Q: A nanobody is docked on RelE, an addiction module toxin from an Alphaproteobacteria bacterium. What chemical problem does the site pose?
Target, RelE: MFTVVENPYFIKKASKILTDEQRIELIDFISVNYNRGDTISGSGGVKKLRFAHQTGKGKSGASRVIYLVLDQKGCVHLIDIFEKNTKENLSDADKNAMKKLTEILKK
Starting nanobody: QVQLVESGGGLVQSGDSLRLSCTASGRTFGEFVMGWYRQAPGKRRELVADILIIRSTLYADSVKGRFTISRDNTKDTVYLQMNSLKPEDTAVYYCNAVHIITSVEYWGKGTQVTVSS

Here is the predicted structure of the unmutated complex.
């Protein structure tokens, strides 16, 4: 079980999509299932994972969670969250930005 | 230290558009969530929009659909495109930078936006 770290931006965005109970469910799920997400190619190891939930504060019963696993530190950084279908494809610029972000988080 | 310089404010008519810019100098721009806040006379400062380096955005409900935040990481600049302006949008608009790990915060001096009816 890994420690889940919520970055300040993630907290703000998740609060508009998930109830407090759903956020706790997500944290518990990720702490055990952090390896189930798909790695985003070209991102430096950032993963995406679909988290199914009942409709919370948003319009969707599912969210895409963007996170980074730091195996050597035993933690998972929750970076961002989207309602389903908000953004389907990442540009090369977005992937390069994620790579820079992973370098910052791995320090 | 990060220094933030806003520009683009002014006096406009209801229904007009304005584009605000904020240029950052100092530490690495990509480490920051960039954003715009506003404060009307006698009111608390409120979030208008935030944007992460991967261009994920968050908007206040009162501006959603009318305002667009964007960032140019090659120019260390964040923009706020404000369309369909209303008198209620009258405020001093502040650029904000929040470090994604430490939460250390930096503010610009602000730029005035005045929307007449």
């Amino acid at each position: 079980m890994f420690t889940v770290v919520e970055n300040p931006y993630f907290i703000k965005k998740a609060s508009k999509i998930l109830t407090d109970e759903q956020r706790i469910e997500l944290i518990d799920f990720i702490s055990v299932n952090y390896n189930r997400g798909d790695t985003i190619s070209g991102s430096g190891g950032v993963k995406k994972l679909r988290f199914a939930h009942q409709t919370g504060k948003g319009k969707s019963g599912a969210s895409r969670v963007i996170y980074l696993v730091l195996d050597q530190k035993g933690c998972v950084h929750l970076i961002d969250i989207f309602e389903k279908n908000t953004k389907e494809n990442l540009s090369d610029a977005d992937k390069n930005a994620m790579k820079k972000l992973t370098e910052i988080l791995k320090k | 230290q990060v220094q933030l310089v806003e520009s683009g404010g002014g006096l406009v008519q209801s229904g007009d558009s304005l584009r605000l810019s904020c240029t950052a100098s100092g530490r690495t721009f990509g480490e920051f969530v960039m954003g715009w806040y506003r404060q009307a006379p006698g009111k608390r400062r409120e979030l208008v929009a935030d944007i992460l380096i991967i261009r994920s955005t968050l908007y206040a409900d009162s501006v959603k659909g009318r305002f667009t935040i964007s960032r140019d990481n090659t120019k260390d600049t964040v923009y706020l495109q404000m369309n369909s302006l209303k008198p209620e949008d009258t405020a001093v608009y502040y650029c904000n930078a929040v470090h994604i790990i430490t939460s250390v915060e930096y503010w610009g001096k602000g730029t005035q936006v005045t929307v007449s009816s």

A: The site mixes two surfaces. One is greasy, built from the toxin's Ala97, Met98, Leu101, Ile104 and Leu105. The other is polar and largely positive, with Lys12, Lys13 and Lys16 near Tyr9, and Asp80 and Asp94 adding negative charge. A binder has to bury oil against the first and match charge and hydrogen bonds on the second. No measured affinities support anything said here about binding; structures and outcomes alike are computed.

Q: How does the starting nanobody meet those surfaces?

A: Numbering each chain sequentially, its CDR3 residues Ile100 and Ile101 lie on the toxin's greasy helix, as do Ile53 and Ile54 of CDR2. Elsewhere in CDR2, Ser56 and Thr57 hydrogen-bond to the toxin's Tyr9, and Leu58 lies along Lys12 and Lys16. Salt bridges pair the binder's Asp50 with Lys12, Arg55 with Asp94, and Asp61 with Lys16. This design is the first template.

Q: Take I54S. What does Ile54 do, and what follows from the mutation?

A: Ile54, in CDR2, packs against the toxin's Ala97 and Met98. The variant is predicted to be strongly deleterious, and the template stays. The model no longer settles on a trustworthy pose, so there are no new contacts to read. Serine offers little greasy surface to this patch, which may contribute.

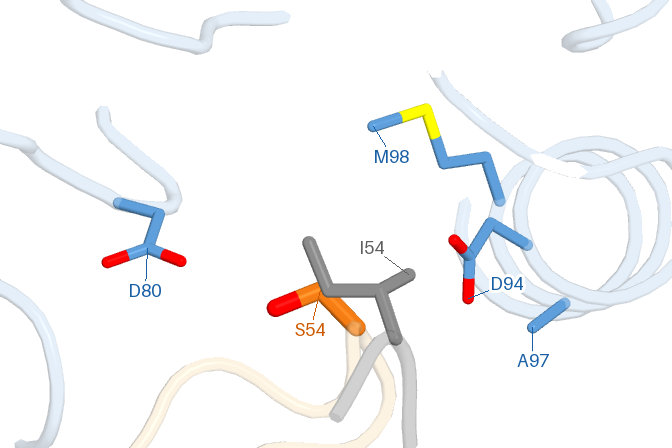
I54S laid onto the earlier design's pose, with the old side chain in gray, the new one in orange and the toxin's Asp80, Asp94, Ala97 and Met98 in blue. In every panel, a dashed line is a polar contact in that particular model; the description keeps to bonds found in a majority of the models.

Q: On the same template, what about S56R?

A: Ser56 is a polar hub of CDR2. Its backbone hydrogen-bonds to the toxin's Tyr9, its side chain hydrogen-bonds to Tyr9, Lys13 and Asp80, and it also touches Phe82. S56R is predicted to be strongly deleterious and is dropped. No reliable placement emerges. Arginine is much larger and brings positive charge near Lys13, a plausible source of trouble.

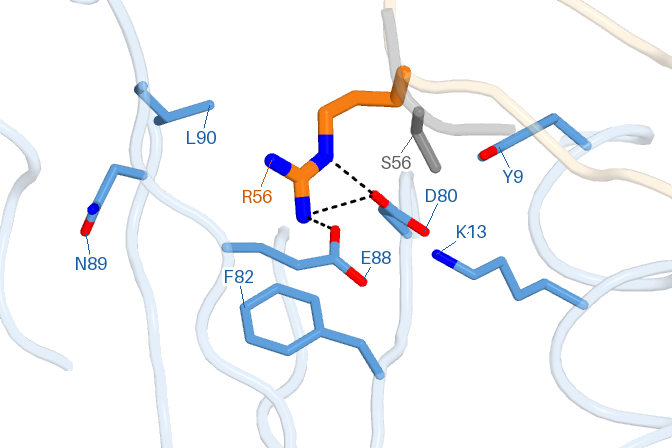
Close-up of S56R with the toxin's Tyr9, Lys13, Asp80, Phe82, Glu88, Asn89 and Leu90.

Q: And S56Q, which is polar but uncharged?

A: The same serine contacts with Tyr9, Lys13, Asp80 and Phe82 are at stake. This variant, too, is predicted to be strongly deleterious, so Ser56 remains. Again the modelled complex is too uncertain to yield contacts. Glutamine keeps polarity but is bulkier, which suggests that size matters here as well as charge.

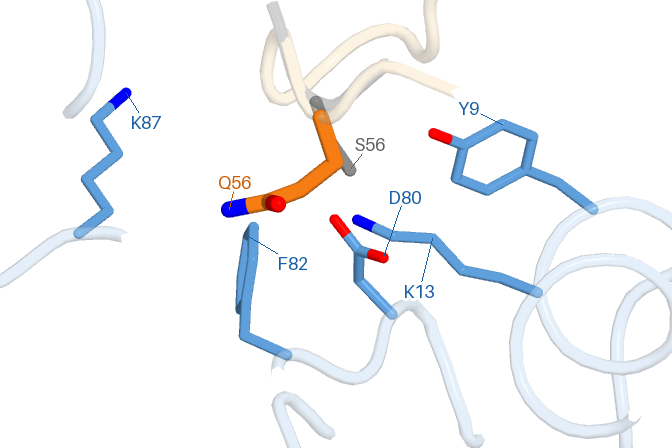
S56Q laid onto the earlier design's pose, with the toxin's Tyr9, Lys13, Asp80, Phe82 and Lys87.

Q: Back at position 54, what does I54L do to the packing on Ala97 and Met98?

A: I54L is predicted to be strongly deleterious, and the template keeps Ile54. The prediction gives no dependable pose. Leucine is as greasy as isoleucine and similar in size, so lost hydrophobicity cannot explain this result, and the contacts offer no other reason.

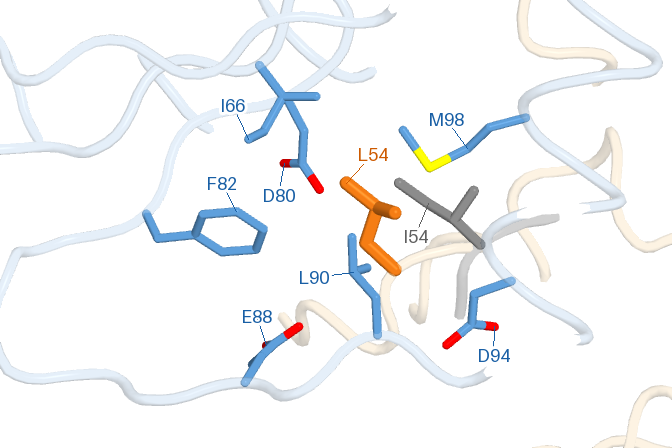
Close-up of I54L with the toxin's Ile66, Asp80, Phe82, Glu88, Leu90, Asp94 and Met98.

Q: T57I changes the neighbor of Ser56. What is Thr57 doing?

A: Thr57, also in CDR2, hydrogen-bonds to the toxin's Tyr9 through its backbone. The mutation is predicted to be strongly deleterious and is not kept. The interface is not confidently placed afterwards. Isoleucine still has a backbone able to form that bond, so the listed contact does not account for the loss.

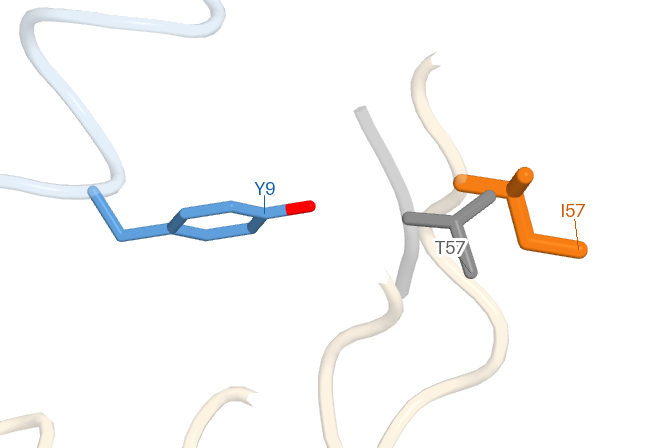
Close-up of T57I with the toxin's Tyr9.

Q: S56A trims Ser56 instead of enlarging it. How does that fare?

A: Alanine is small enough for the space but lacks the hydroxyl that reaches the toxin's Tyr9, Lys13 and Asp80. The variant is predicted to be strongly deleterious, and Ser56 stays. No firm binding pose is found. Losing the side chain's hydrogen bonds is the likely reason.

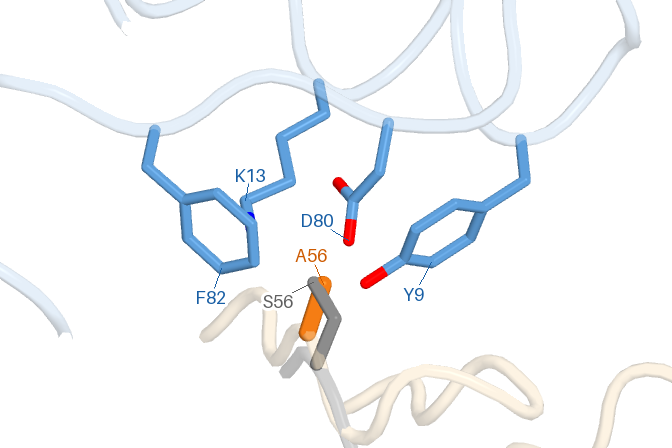
S56A laid onto the earlier design's pose, with the toxin's Tyr9, Lys13, Asp80 and Phe82.

Q: Turning to CDR3, what about I100S?

A: Ile100 packs on the toxin's Leu101 and Ile104. Replacing it with serine is predicted to be strongly deleterious, so the template is unchanged. The model cannot place the variant with confidence. A small polar side chain is a poor partner for two greasy ones, which probably counts against it.

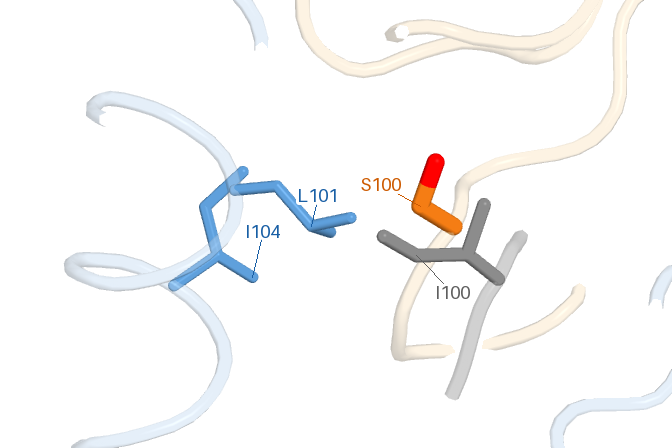
Close-up of I100S with the toxin's Leu101 and Ile104.

Q: L58K swaps a greasy CDR2 residue for a charged one. What does Leu58 touch?

A: It lies against the toxin's Lys12 and Lys16. L58K is predicted to be strongly deleterious, and Leu58 is retained. The resulting pose is too unsure to interpret. A third positive charge beside two lysines should be repelled, whereas leucine can rest on their carbon chains.

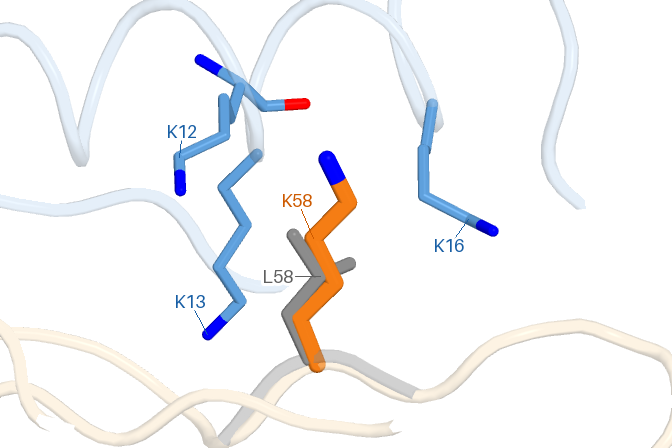
L58K laid onto the earlier design's pose, with the toxin's Lys12, Lys13 and Lys16.

Q: I54W puts a large aromatic ring where Ile54 meets Ala97 and Met98. What is the outcome?

A: The variant is predicted to be beneficial and becomes the new template. Trp54 packs on the toxin's Ile79, Asp94, Met98 and Leu101 and hydrogen-bonds to Asp80. The binder's Leu52 gains contact with Asp80, while Ile101 loses Ile104. The broader ring, reaching more of the greasy surface, is a likely source of the gain.

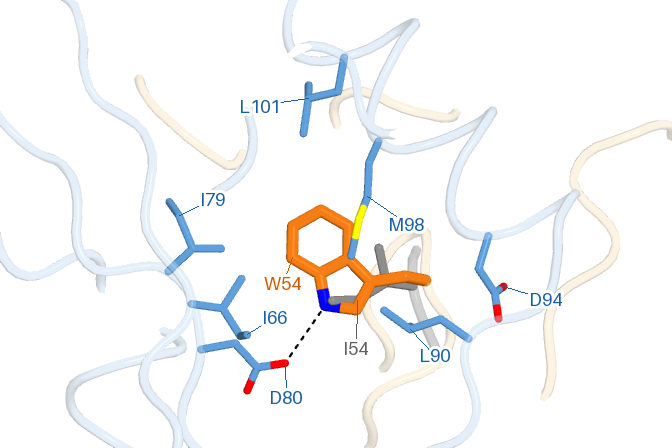
Close-up of I54W with the toxin's Ile66, Ile79, Asp80, Leu90, Asp94, Met98 and Leu101.

Q: With Trp54 in place, what does S103R do?

A: Ser103, in CDR3, only grazes the toxin's Pro8. The mutation is predicted to be neutral, and the template keeps serine. Arg103 packs on Pro8 and its side chain hydrogen-bonds to the backbone of Glu6, while Trp54 picks up Leu90. These additions bring no predicted gain; the cost of ordering a long, flexible side chain may offset them.

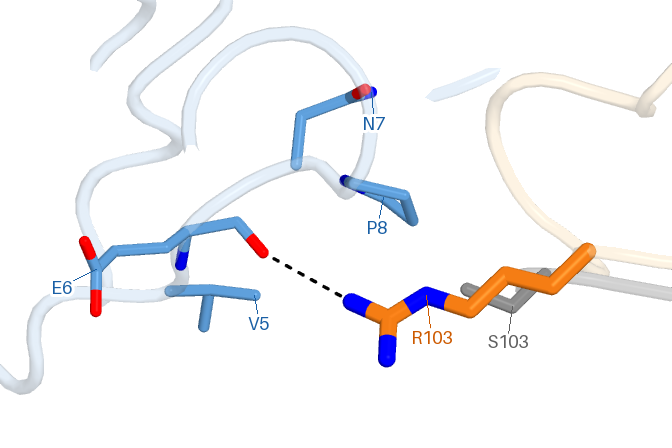
Close-up of S103R with the toxin's Val5, Glu6, Asn7 and Pro8.

Q: G30I is in CDR1. Does Gly30 contribute anything?

A: It has no steady contact with the toxin. G30I is predicted to be beneficial, and it joins I54W in the template. Ile30 packs on the toxin's Lys100 and Ile104. Elsewhere, Leu52 gains Ile79, Leu58 gains Tyr9 and Ser103 gains Pro8, though Trp54 gives up its hydrogen bond to Asp80. The likely benefit is greasy surface where glycine had no side chain.

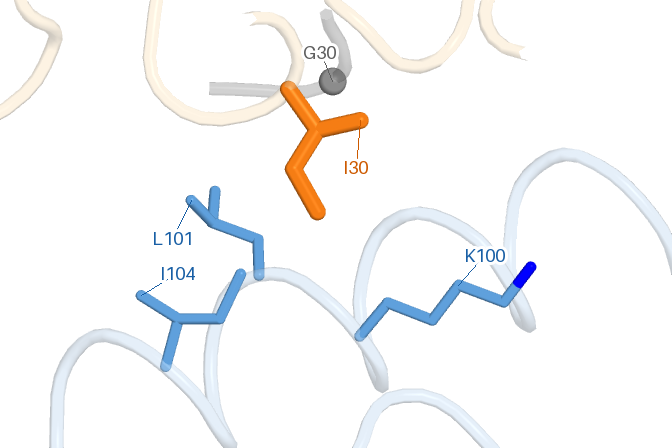
Close-up of G30I with the toxin's Lys100, Leu101 and Ile104.

Q: V33I enlarges another CDR1 residue. What changes?

A: Val33 packs on the toxin's Tyr9. The variant is predicted to be neutral, so valine stays. Ile33 keeps Tyr9 and adds Asn7, but Ile100 loses its backbone hydrogen bond to Asn7. That exchange may explain why the extra bulk brings no advantage.

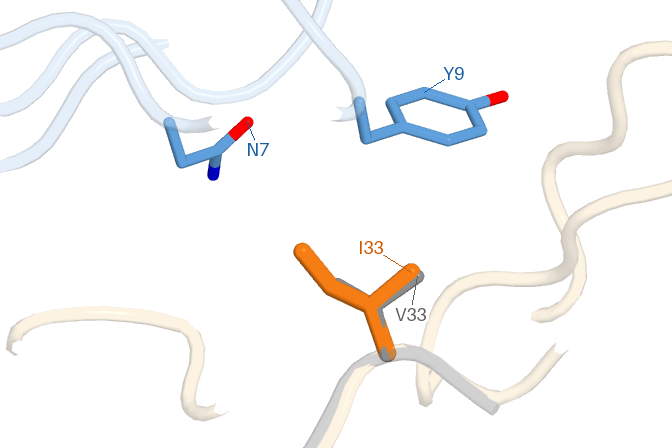
Close-up of V33I with the toxin's Asn7 and Tyr9.

Q: What about T28H, also in CDR1?

A: Thr28 makes no lasting contact with the toxin. Its replacement is predicted to be neutral and is not carried forward. His28 does pack on Ile104, but a polar ring against a greasy side chain probably adds little.

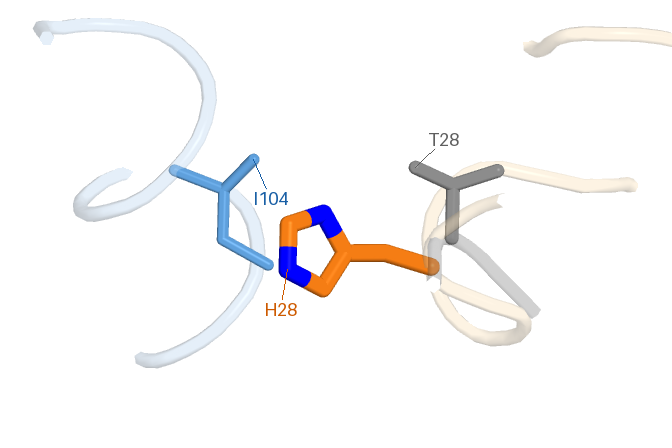
Close-up of T28H with the toxin's Ile104.

Q: I101K places a charge in CDR3. What does Ile101 touch in this template?

A: It packs on the toxin's Leu70, His77 and Leu105. I101K is predicted to be deleterious, though less severely than the early failures, and Ile101 remains. Lys101 touches Ile104 and Leu105, and its side chain hydrogen-bonds to the backbone of Lys107, but it sits close to the like-charged Lys73. Trp54 gains Ala97 and Ser56 gains packing on Tyr9. Against that, Ile30 loses Ile104, while Leu52 and Ile100 both lose Ile79. Charge placed in a greasy pocket near another lysine is the probable problem.

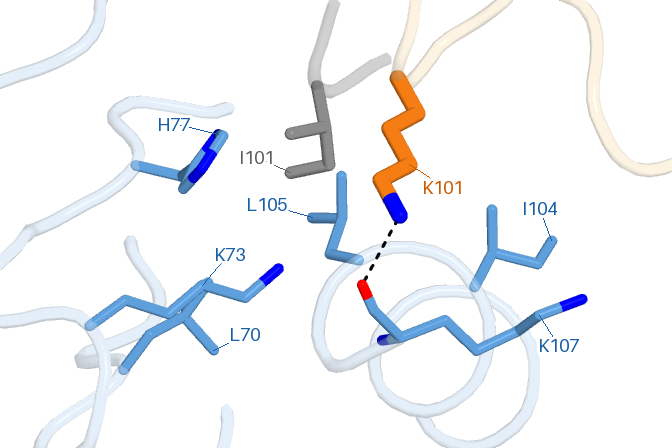
Close-up of I101K with the toxin's Leu70, Lys73, His77, Ile104, Leu105 and Lys107.

Q: W54T revisits position 54. What happens without the ring?

A: Trp54 packs on the toxin's Ile79, Asp94, Met98 and Leu101. W54T is predicted to be neutral, so the template keeps tryptophan. Thr54 hydrogen-bonds to Lys87 through its backbone and packs on Leu90 and Met98. Ile30 trades Ile104 for Leu101, Ile53 gains Met98, Ser56 gains Phe82, and Leu52 loses Ile79. These shifts may compensate for the missing ring.

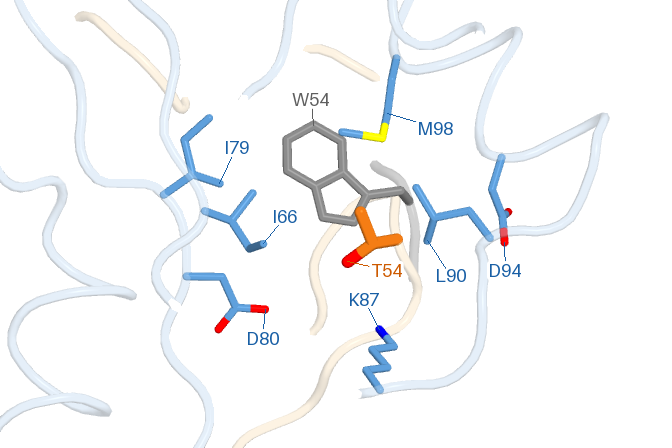
Close-up of W54T with the toxin's Ile66, Ile79, Asp80, Lys87, Leu90, Asp94 and Met98.

Q: And Y59F, which removes a hydroxyl near the end of CDR2?

A: Tyr59 makes only slight contact with the toxin's Lys16. The mutation is predicted to make no real difference, in other words to be neutral, and tyrosine stays. Phe59 shows a backbone hydrogen bond to Lys16. The lost hydroxyl had no listed bond to the toxin, which fits the flat result.

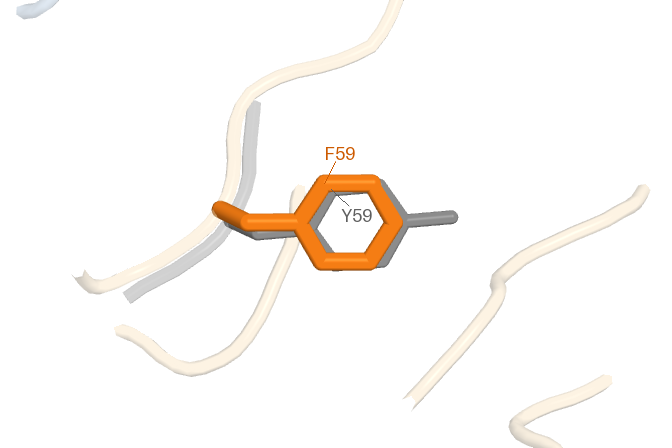
Close-up of Y59F, with no target residue close enough to be drawn.

Q: I53V shaves a little bulk from CDR2. What is Ile53's role?

A: It packs on the toxin's Ala97. I53V is predicted to be beneficial, and it enters the template beside I54W and G30I. Yet Val53 makes only light contact with Ala97 and Leu101, so the contacts do not explain the improvement.

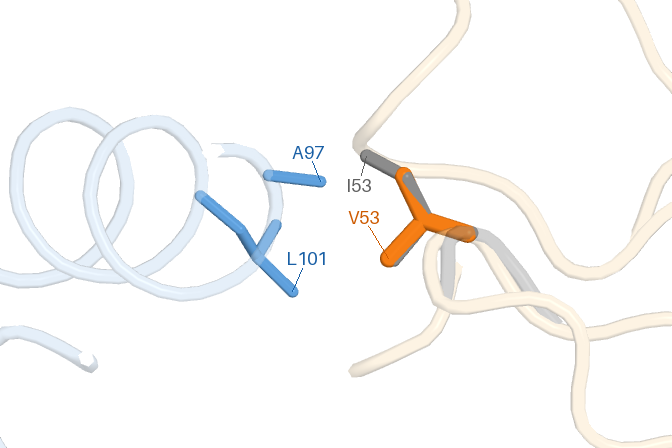
Close-up of I53V with the toxin's Ala97 and Leu101.

Q: S103T adds a methyl group in CDR3. Does it matter?

A: Ser103 now packs on the toxin's Pro8. S103T is predicted to be neutral, and serine is kept. Thr103 packs on the same proline, so the contact is essentially unchanged.

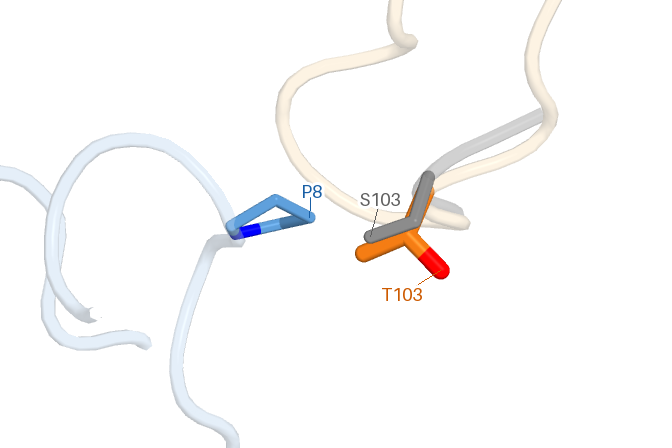
Close-up of S103T with the toxin's Pro8.

Q: Which design stands as the best?

A: It is the starting nanobody with G30I + I53V + I54W, and it is predicted to be far better than the start, with a confidently modelled interface.
Best design: QVQLVESGGGLVQSGDSLRLSCTASGRTFIEFVMGWYRQAPGKRRELVADILVWRSTLYADSVKGRFTISRDNTKDTVYLQMNSLKPEDTAVYYCNAVHIITSVEYWGKGTQVTVSS

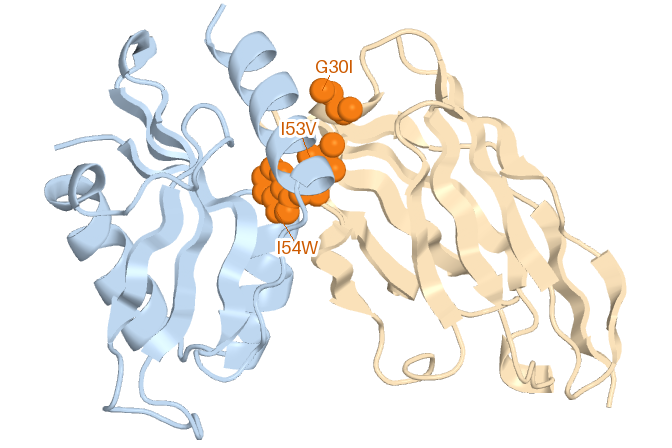
The whole final complex, with the toxin in pale blue, the nanobody in pale orange and the side chains that differ from the start as orange spheres.

Q: What, then, does this target want from a binder?

A: The predictions favor greasy side chains over the toxin's helix. Isoleucine suits positions 30, 100 and 101; serine at 100 and lysine at 101 are both disfavored. At 54, tryptophan improves on isoleucine, while serine and leucine fail in the starting design. Threonine matches tryptophan once Ile30 is present, so the ring looks useful rather than essential. Valine is preferred to isoleucine at 53, for reasons the contacts leave open.

Around Tyr9, the predictions favor a small side chain with a hydroxyl at 56: alanine, glutamine and arginine all fare much worse. Thr57 is best left alone, since isoleucine fails there. Leu58 should stay greasy, because lysine adds positive charge beside Lys12 and Lys16. Asp50 and Asp61 suit those lysines, and Arg55 suits Asp94, though no variant tests these pairings.

Positions 28, 33, 59 and 103 tolerate the mutations tried, without gain. Extra contacts there bring no predicted benefit, so a new contact alone is weak evidence of a better binder.